# Fitting an antibody to a SnoaL-like protein

Let's begin with the surface our antibody covers. It belongs to a bacterial SnoaL-like domain-containing protein, and it combines a cluster of aromatic side chains with exposed loop backbone, several acidic residues and a lysine on a helix.

Here is the target: MSKLIIQKFITAANSYDTQTVLDLFATDAVIDDVSVGENFEGLAGIKKYITTFFFGYHTKTELLSLEHTETGKILAKVDFTGDFGHETGGLEFRFNEAGLITIINAFLD

And here is the starting antibody Fv: VH: QVQLVQSGAEVKKPGSSVKVSCKASGYSLRGLTISWVRQAPGQGLEYLGIIEIVKGKTNYNEKFKGRVTITADKSTSTAYMELSSLRSEDTAVYYCARGFMLGGRFEFSFHVWGQGTMVTVSS VL: DVVMTQSPLSLPVTLGQPASISCRSSQSLLDSDGDTYLYWFQQRPGQSPRRLIYKASNRSSGVPDRFSGSGSGTDFTLKISRVEAEDVGVYYCMQGITSTPTFGQGTKLEIK

Predicted complex (target, then binder):
């Protein structure tokens, strides 16, 4: 179930558990964060993104809501806190048939 | 909408200092860096230095020999560049440009630029 | 410092024709992380620089697909497949592999 995968992602990210986070992704997955201006591709790119922007700033993510926006897309509205202070935004997830994350589109409100 | 907005033009005497501001809006502070790049009239681009706003980490072009100081205020998402001991050769448009810090290293991506601040040093 | 050398420095082009700008670095821009730290910027008359290409070949968001970057190691090329009037300006390459990024001298593109 996609909701359980998103909750597992948030729990693992909040625990700074690199390998558990990476295990949720397809090997060719992409994170696209509009505030950065680059895509983070593959498990190596995803590892860089998570360790930098989540772990490196001690980010804690609170899930506020989930919404199915289109077929295969789930928008997680989130609240981030960390060294940067407090930010709200969204993580939009796509999954493959095996239930692995293939795309995250990240943005702030 | 993401943008960098700089303070207005300045006219300075040789030997004085100038402080230019650059406010970032529409971006996460995570990994946000602001670099300073200048362009003398009719000339190319020259990097001065960089700051990561949250942690305050800096790096400077050694060519300026400690004349440049870059600071930030994360509560206002604003970076400041101060250039001291001004000379006529420092007459230029000063730009700020956004990048990010990735894996503890500066990434000089410069994907967004401010509008520029003209600094004129009259001899 | 890494020296960035552009060629040509002046590039008059007929509208609708292709244009090509060369950039050579004094050392390899390929990092151990597998990325090549070469960037292209456009500066239209009276405007701030605008990033066109990052990490040698990736087009920035909003940049028309007539712009492309290629090359590796020390030799890089920016191509415009069909020059339009809005493409007038100065083009800069930049290396970002060292702690002090450095720019090429610029290539002024003009319509003739």
């Amino acid at each position: 179930m996609s909701k359980l995968i998103i909750q597992k992602f948030i729990t693992a990210a909040n625990s700074y558990d690199t390998q558990t986070v990476l295990d949720l992704f397809a090997t060719d997955a992409v994170i696209d964060d509009v505030s950065v201006g680059e895509n983070f591709e593959g498990l190596a790119g995803i590892k860089k993104y998570i360790t930098t922007f989540f772990f490196g700033y001690h980010t804690k993510t609170e899930l506020l809501s989930l919404e199915h926006t289109e077929t295969g897309k789930i928008l997680a509205k989130v609240d981030f806190t960390g060294d940067f202070g407090h930010e709200t935004g969204g993580l939009e997830f796509r999954f493959n048939e095996a239930g692995l994350i293939t795309i995250i589109n990240a943005f702030l409100d | 909408q993401v943008q960098l907005v700089q303070s207005g033009a300045e006219v300075k005497k040789p030997g004085s200092s100038v402080k230019v501001s650059c406010k970032a809006s529409g971006y996460s502070l995570r990994g946000l860096t602001i670099s300073w790049v200048r362009q003398a009239p009719g000339q190319g681009l020259e990097y001065l230095g960089i700051i990561e706003i949250v942690k305050g980490k800096t790096n400077y072009n050694e060519k300026f020999k400690g004349r440049v100081t870059i600071t930030a205020d994360k509560s206002t998402s604003t970076a400041y560049m101060e250039l001291s001991s001004l000379r006529s050769e420092d007459t230029a448009v000063y730009y700020c440009a956004r990048g990010f810090m990735l894996g503890g290293r500066f990434e000089f991506s410069f994907h967004v630029w401010g509008q520029g601040t003209m600094v004129t040093v009259s001899s | 410092d890494v020296v960035m050398t552009q060629s040509p420095l002046s590039l008059p082009v007929t509208l609708g024709q292709p244009a090509s700008i060369s950039c050579r670095s004094s050392q390899s821009l390929l990092d151990s992380d597998g990325d090549t730290y070469l960037y292209w910027f456009q500066q239209r008359p009276g405007q701030s620089p605008r990033r066109l290409i990052y990490k040698a070949s990736n087009r920035s968001s909003g940049v028309p697909d007539r712009f492309s970057g290629s090359g590796s190691g020390t030799d890089f090329t920016l191509k415009i497949s069909r020059v339009e009037a809005e493409d007038v300006g100065v083009y800069y390459c930049m290396q970002g592999i060292t702690s002090t990024p450095t720019f090429g001298q610029g290539t002024k593109l003009e319509i003739k």

None of these antibodies has been made or tested, so every structure and every effect on binding is a prediction. Numbering runs sequentially along each chain.

At the outset, the first two heavy-chain loops, CDR-H1 and CDR-H2, gather around the target's Tyr57, Phe84 and Glu87. CDR-H3 touches the target's Ser35 to Glu38 loop and its helical residues Lys48, Thr52 and Phe53. The light chain adds salt bridges to target Glu38 and Lys48. We compare each variant with the baseline, meaning the best design so far.

## Heavy-chain R30F

R30F is predicted to leave binding about the same. In CDR-H1, the arginine lies against four target aromatics, Phe53, Tyr57, Phe80 and Phe84, and forms a salt bridge with target Glu87. Phenylalanine touches the target's Phe53, Phe84 and Leu108, but the salt bridge goes, along with contacts from heavy-chain Tyr27 and Ser28. Perhaps burying the ring offsets those losses. We keep arginine.

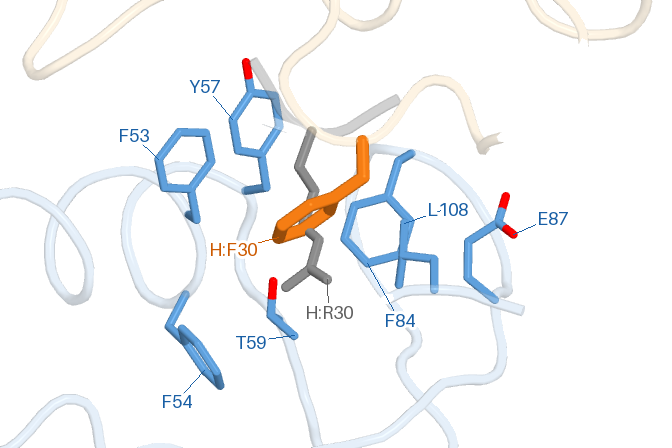
Heavy-chain R30F, with the old side chain in gray, the new one in orange, and target residues including Phe53, Phe84 and Glu87 in blue. The close-ups each come from a single predicted structure, whose polar contacts are dashed; the text counts only contacts that most of the models share.

## Heavy-chain K55Y/H111F

Together, K55Y/H111F are predicted to strengthen binding. In CDR-H2, tyrosine preserves the lysine's contacts with target Tyr57 and the Gly56 backbone, then adds packing and a hydrogen bond with target Asp83. In CDR-H3, phenylalanine spreads across target Ser35, Val36 and Gly37, where histidine reaches only Gly37. Either ring could account for the gain, and both enter the baseline.

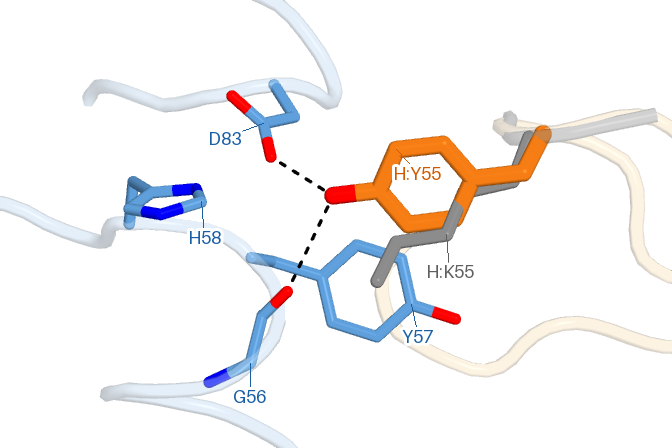
Heavy-chain K55Y beside target Gly56, Tyr57 and Asp83.

## Heavy-chain F100S/G103R

With F100S/G103R, predicted binding is essentially unchanged. Both changes sit in CDR-H3. Serine gives up the ring's packing against target Val36 and Glu38, merely grazing the valine. Arginine retains glycine's backbone hydrogen bond to target Thr52 and also leans on target Lys48. A loss and a gain may be cancelling, and the baseline stands.

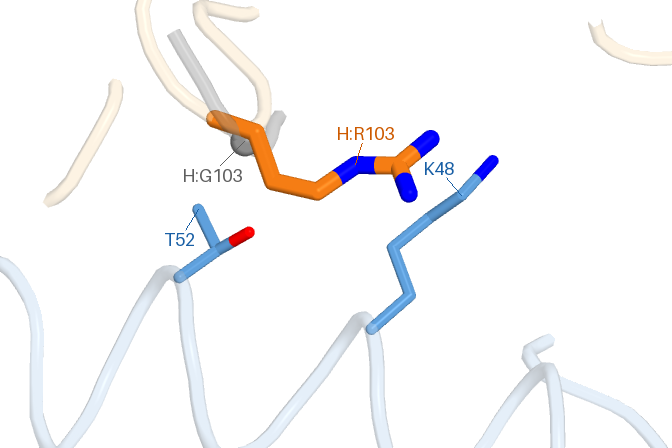
Heavy-chain G103R with target Lys48 and Thr52.

## Heavy-chain Y27D/Y55L

The Y27D/Y55L variant is predicted to weaken binding greatly. In CDR-H1, aspartate hardly reaches target Ser35, on which the tyrosine rests. Leucine at heavy-chain 55 still meets target Tyr57, but loses the hydrogen bonds to target Gly56 and Asp83. The backbone bond from heavy-chain Ser28 to target Ser35 also disappears. With two loops affected, we cannot divide the blame, and neither change stays.

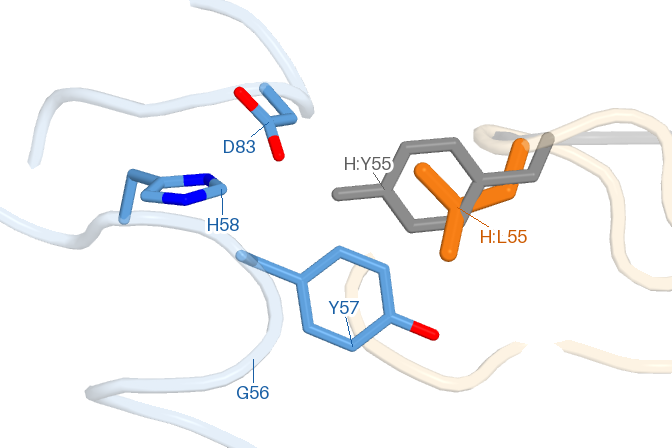
Heavy-chain Y55L near target Gly56, Tyr57 and Asp83.

## Heavy-chain G31T/F100R

For G31T/F100R, the prediction is much weaker binding. Yet there are new contacts: threonine hydrogen-bonds to target Ser35 and touches Val36 and Phe53, while arginine keeps the ring's partners and adds a salt bridge to target Glu38. What goes missing are the backbone bonds from heavy-chain Gly31 to target Tyr57 and from heavy-chain Ser28 to target Ser35. One possibility is that replacing glycine distorts CDR-H1. We leave this pair behind.

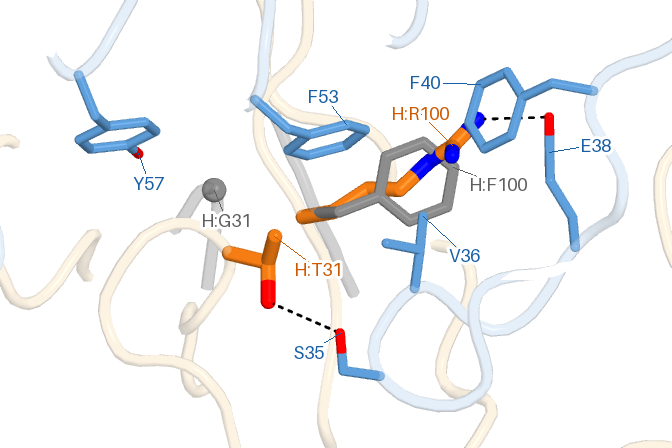
Heavy-chain G31T/F100R among target Ser35, Val36, Glu38 and Phe53.

## Heavy-chain V54I/Y55L

Combining V54I/Y55L in CDR-H2 is predicted to weaken binding. Isoleucine touches the same target residues as valine: Tyr57, Asp83 and Phe84. Leucine again forfeits the tyrosine's hydrogen bonds, and heavy-chain Lys74 loses its bond to the target's Asp83 backbone. A looser hold around that aspartate is a plausible cause, and the baseline remains.

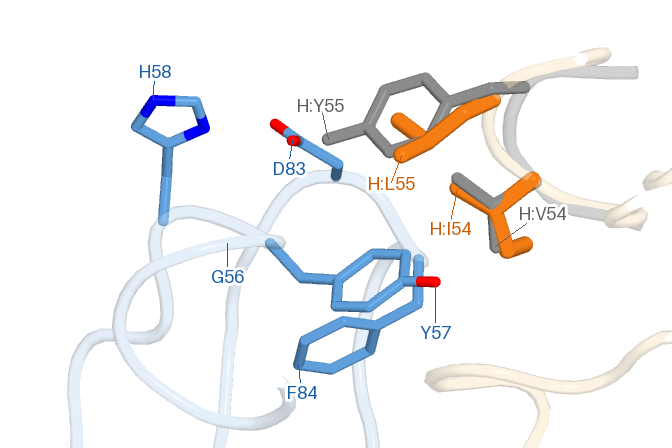
Heavy-chain V54I/Y55L with target Tyr57, Asp83 and Phe84.

## Heavy-chain S28T / light-chain Y54H

Heavy-chain S28T with light-chain Y54H is predicted to weaken binding. Threonine keeps serine's hydrogen bond to target Glu87 and touches target Ser35, but loses the backbone bond there and the contact with target Leu108. In the light-chain framework, histidine finds no lasting partner, whereas tyrosine lies against target Glu38. Either loss could matter, so both original residues stay.

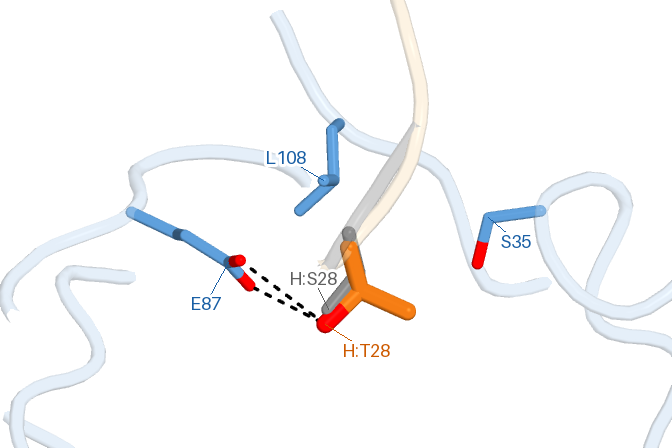
Heavy-chain S28T beside target Ser35, Glu87 and Leu108.

## Heavy-chain Y27S

On its own, Y27S is predicted to strengthen binding. Both side chains rest against target Ser35, so the contacts don't explain the gain. A small polar residue may simply sit more comfortably in this part of CDR-H1. Serine joins the baseline.

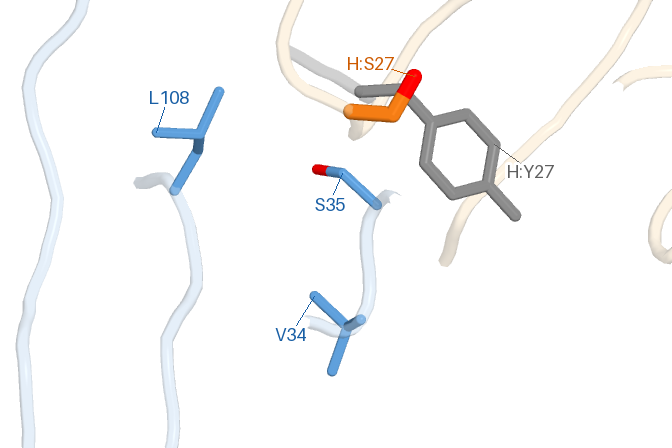
Heavy-chain Y27S near target Val34, Ser35 and Leu108.

## Light-chain Y54K

Binding is predicted to weaken with Y54K. Lysine replaces tyrosine's packing against target Glu38 with a salt bridge, which sounds attractive. But charged groups pay to shed water, and an exposed pair often gains little. Meanwhile, heavy-chain Ser27 and Ser28 lose contacts with target Ser35, and the latter also leaves target Leu108. We retain tyrosine.

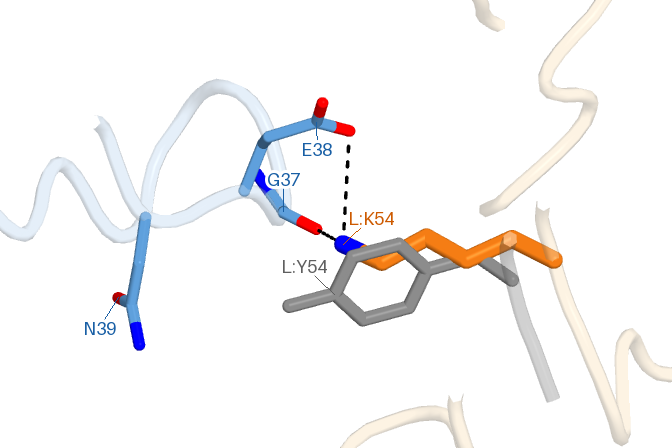
Light-chain Y54K with target Gly37, Glu38 and Asn39.

## Heavy-chain Y55R/L102F

The pair Y55R/L102F is predicted to weaken binding. Arginine keeps the contacts with target Gly56 and Tyr57 and forms a salt bridge with Asp83. In CDR-H3, however, leucine fits against target Phe40, Lys48, Thr52 and Phe53, and phenylalanine misses both aromatics. The neighbouring backbone bond from heavy-chain Gly103 to target Thr52 also breaks. The ring may be the wrong shape, though this variant doesn't isolate it. Neither change is kept.

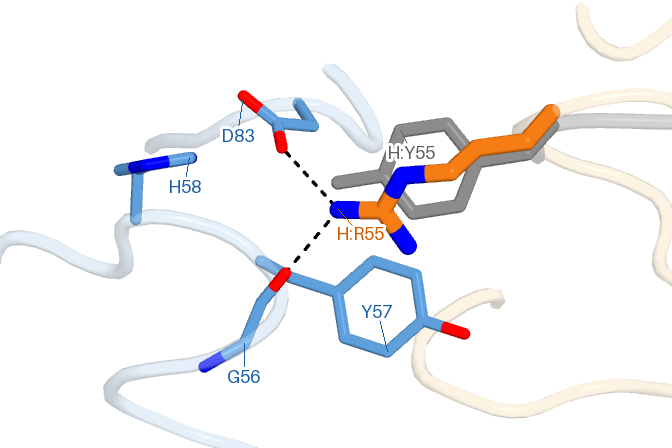
Heavy-chain Y55R beside target Gly56, Tyr57 and Asp83.

## Heavy-chain L102K

L102K is predicted to weaken binding. Of leucine's four target partners, lysine retains only Lys48, bringing two positive charges together. The backbone bond from heavy-chain Gly103 to target Thr52 is lost again. This spot appears to suit a compact hydrophobic side chain, and leucine stays.

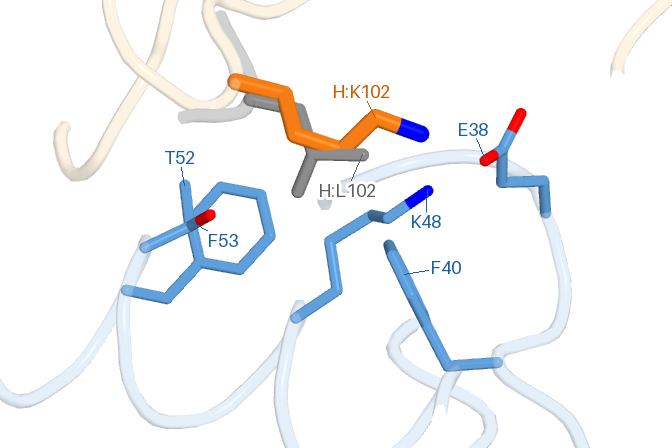
Heavy-chain L102K among target Phe40, Lys48, Thr52 and Phe53.

## Heavy-chain V54K

The single change V54K is predicted to weaken binding sharply. Lysine keeps valine's partners and even adds a bond to the target's Asp83 backbone. Its neighbours suffer, though: heavy-chain Glu52 stops packing against target Tyr57, and heavy-chain Tyr55 loses its bond to target Gly56. A long, charged side chain probably fits poorly beside the target's aromatics. We keep valine.

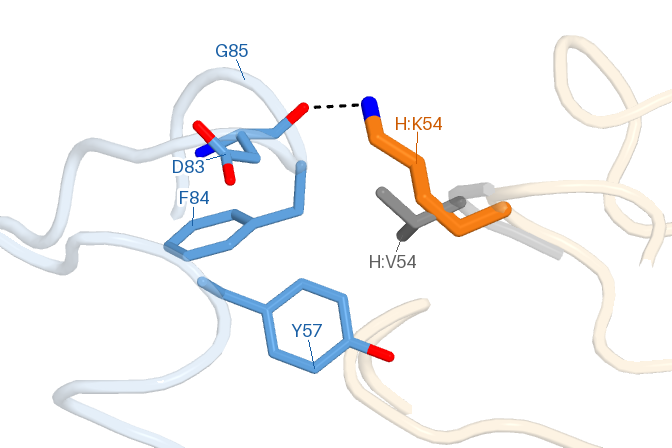
Heavy-chain V54K with target Tyr57, Asp83 and Phe84.

## Heavy-chain S27Y / light-chain S99L

Weaker binding is predicted for heavy-chain S27Y with light-chain S99L. The restored tyrosine touches target Ser35 just as serine does, and light-chain 99, in CDR-L3, makes no consistent contact either way. The contacts offer no explanation, but the result agrees with the earlier preference for heavy-chain Ser27. The baseline holds.

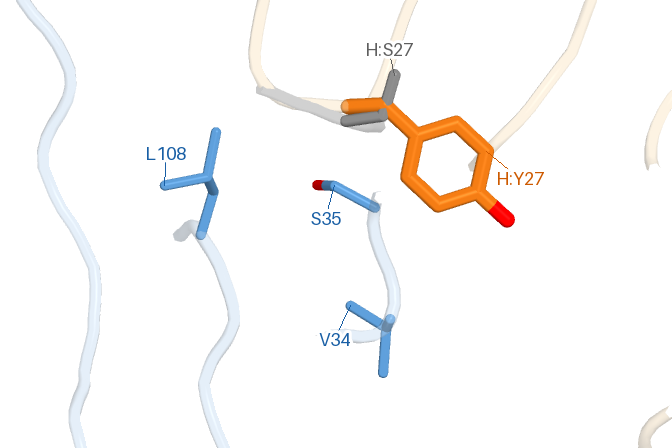
Heavy-chain S27Y near target Val34, Ser35 and Leu108.

## Heavy-chain E52L

E52L, in CDR-H2, is predicted to weaken binding. Glutamate both lies against target Tyr57 and hydrogen-bonds to it, while leucine only brushes it. Remember that tyrosine has a hydroxyl as well as a ring, and here it seems to want a polar partner. Glutamate remains.

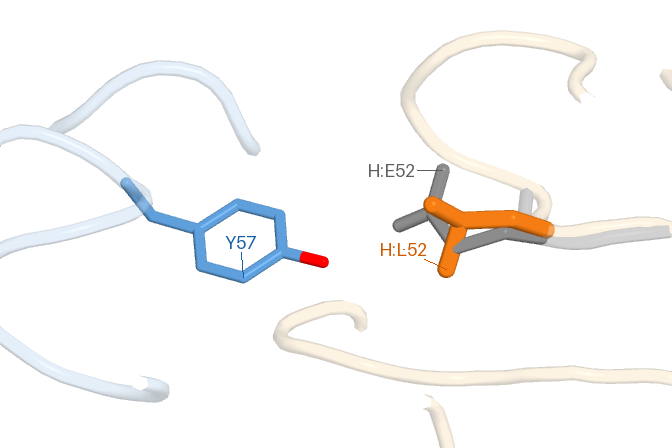
Heavy-chain E52L beside target Tyr57.

## Heavy-chain G31W / light-chain Y54H

Heavy-chain G31W with light-chain Y54H is predicted to weaken binding severely. Tryptophan keeps the backbone bond to target Tyr57 and adds packing against target Phe53, Tyr57 and Phe84. But heavy-chain Arg30 loses target Phe53, and heavy-chain Ser27 and Ser28 lose their hold on target Ser35. Histidine maintains the contact with target Glu38 this time, so crowding in CDR-H1 is a reasonable, unproven suspect. Neither change goes forward.

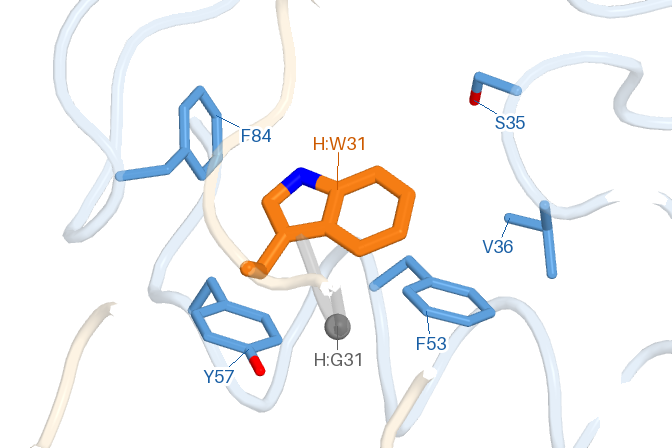
Heavy-chain G31W among target Ser35, Phe53, Tyr57 and Phe84.

## Heavy-chain G103E/E107I

G103E/E107I, both in CDR-H3, are predicted to strengthen binding. Glutamate preserves the backbone bond to target Thr52 and adds packing against target Lys48. The charges are complementary, although no salt bridge appears. Heavy-chain 107 has no stable target contact before or after, so any contribution is presumably indirect. We cannot credit either change alone, and both enter the baseline.

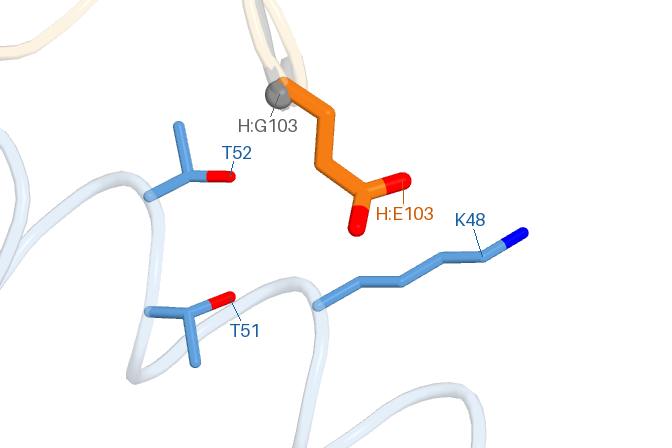
Heavy-chain G103E with target Lys48, Thr51 and Thr52.

## Heavy-chain Y27S/K55Y/G103E/E107I/H111F

The best design overall carries these five heavy-chain changes and the original light chain. It is predicted to bind far more strongly than the start, and its interface is modelled with confidence.

Here is its sequence: VH: QVQLVQSGAEVKKPGSSVKVSCKASGSSLRGLTISWVRQAPGQGLEYLGIIEIVYGKTNYNEKFKGRVTITADKSTSTAYMELSSLRSEDTAVYYCARGFMLEGRFIFSFFVWGQGTMVTVSS VL: DVVMTQSPLSLPVTLGQPASISCRSSQSLLDSDGDTYLYWFQQRPGQSPRRLIYKASNRSSGVPDRFSGSGSGTDFTLKISRVEAEDVGVYYCMQGITSTPTFGQGTKLEIK

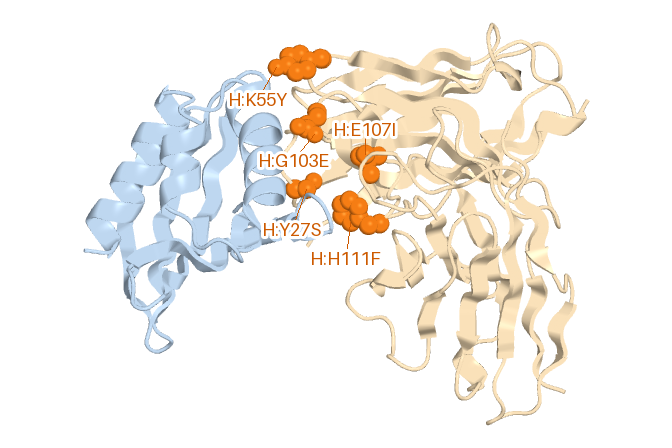
The whole final complex, with the target in pale blue, the binder in pale orange and the changed side chains as orange spheres.

So what does this target want? Around its aromatic cluster, the predictions favor heavy-chain Val54 for compact hydrophobic packing, Glu52 for hydrogen bonding, and a large residue at heavy-chain 30, where arginine and phenylalanine fare alike. Elsewhere in CDR-H1 they favor small residues: serine at 27 and, judging from paired changes, serine at 28 and glycine at 31.

They also favor heavy-chain Tyr55 reaching target Asp83, together with heavy-chain Phe111 covering target Ser35 to Gly37. Beside target Lys48, the preferred combination is heavy-chain Leu102 and Glu103, accompanied by Ile107. Against target Glu38, light-chain Tyr54 does better than lysine.

The predictions argue against lysine at heavy-chain 54 or 102, leucine at heavy-chain 52, and probably leucine at heavy-chain 55 or added bulk at heavy-chain 31. Above all, they favor changes that leave the neighbouring hydrogen bonds intact, since an extra contact often comes with weaker predicted binding when those bonds are lost.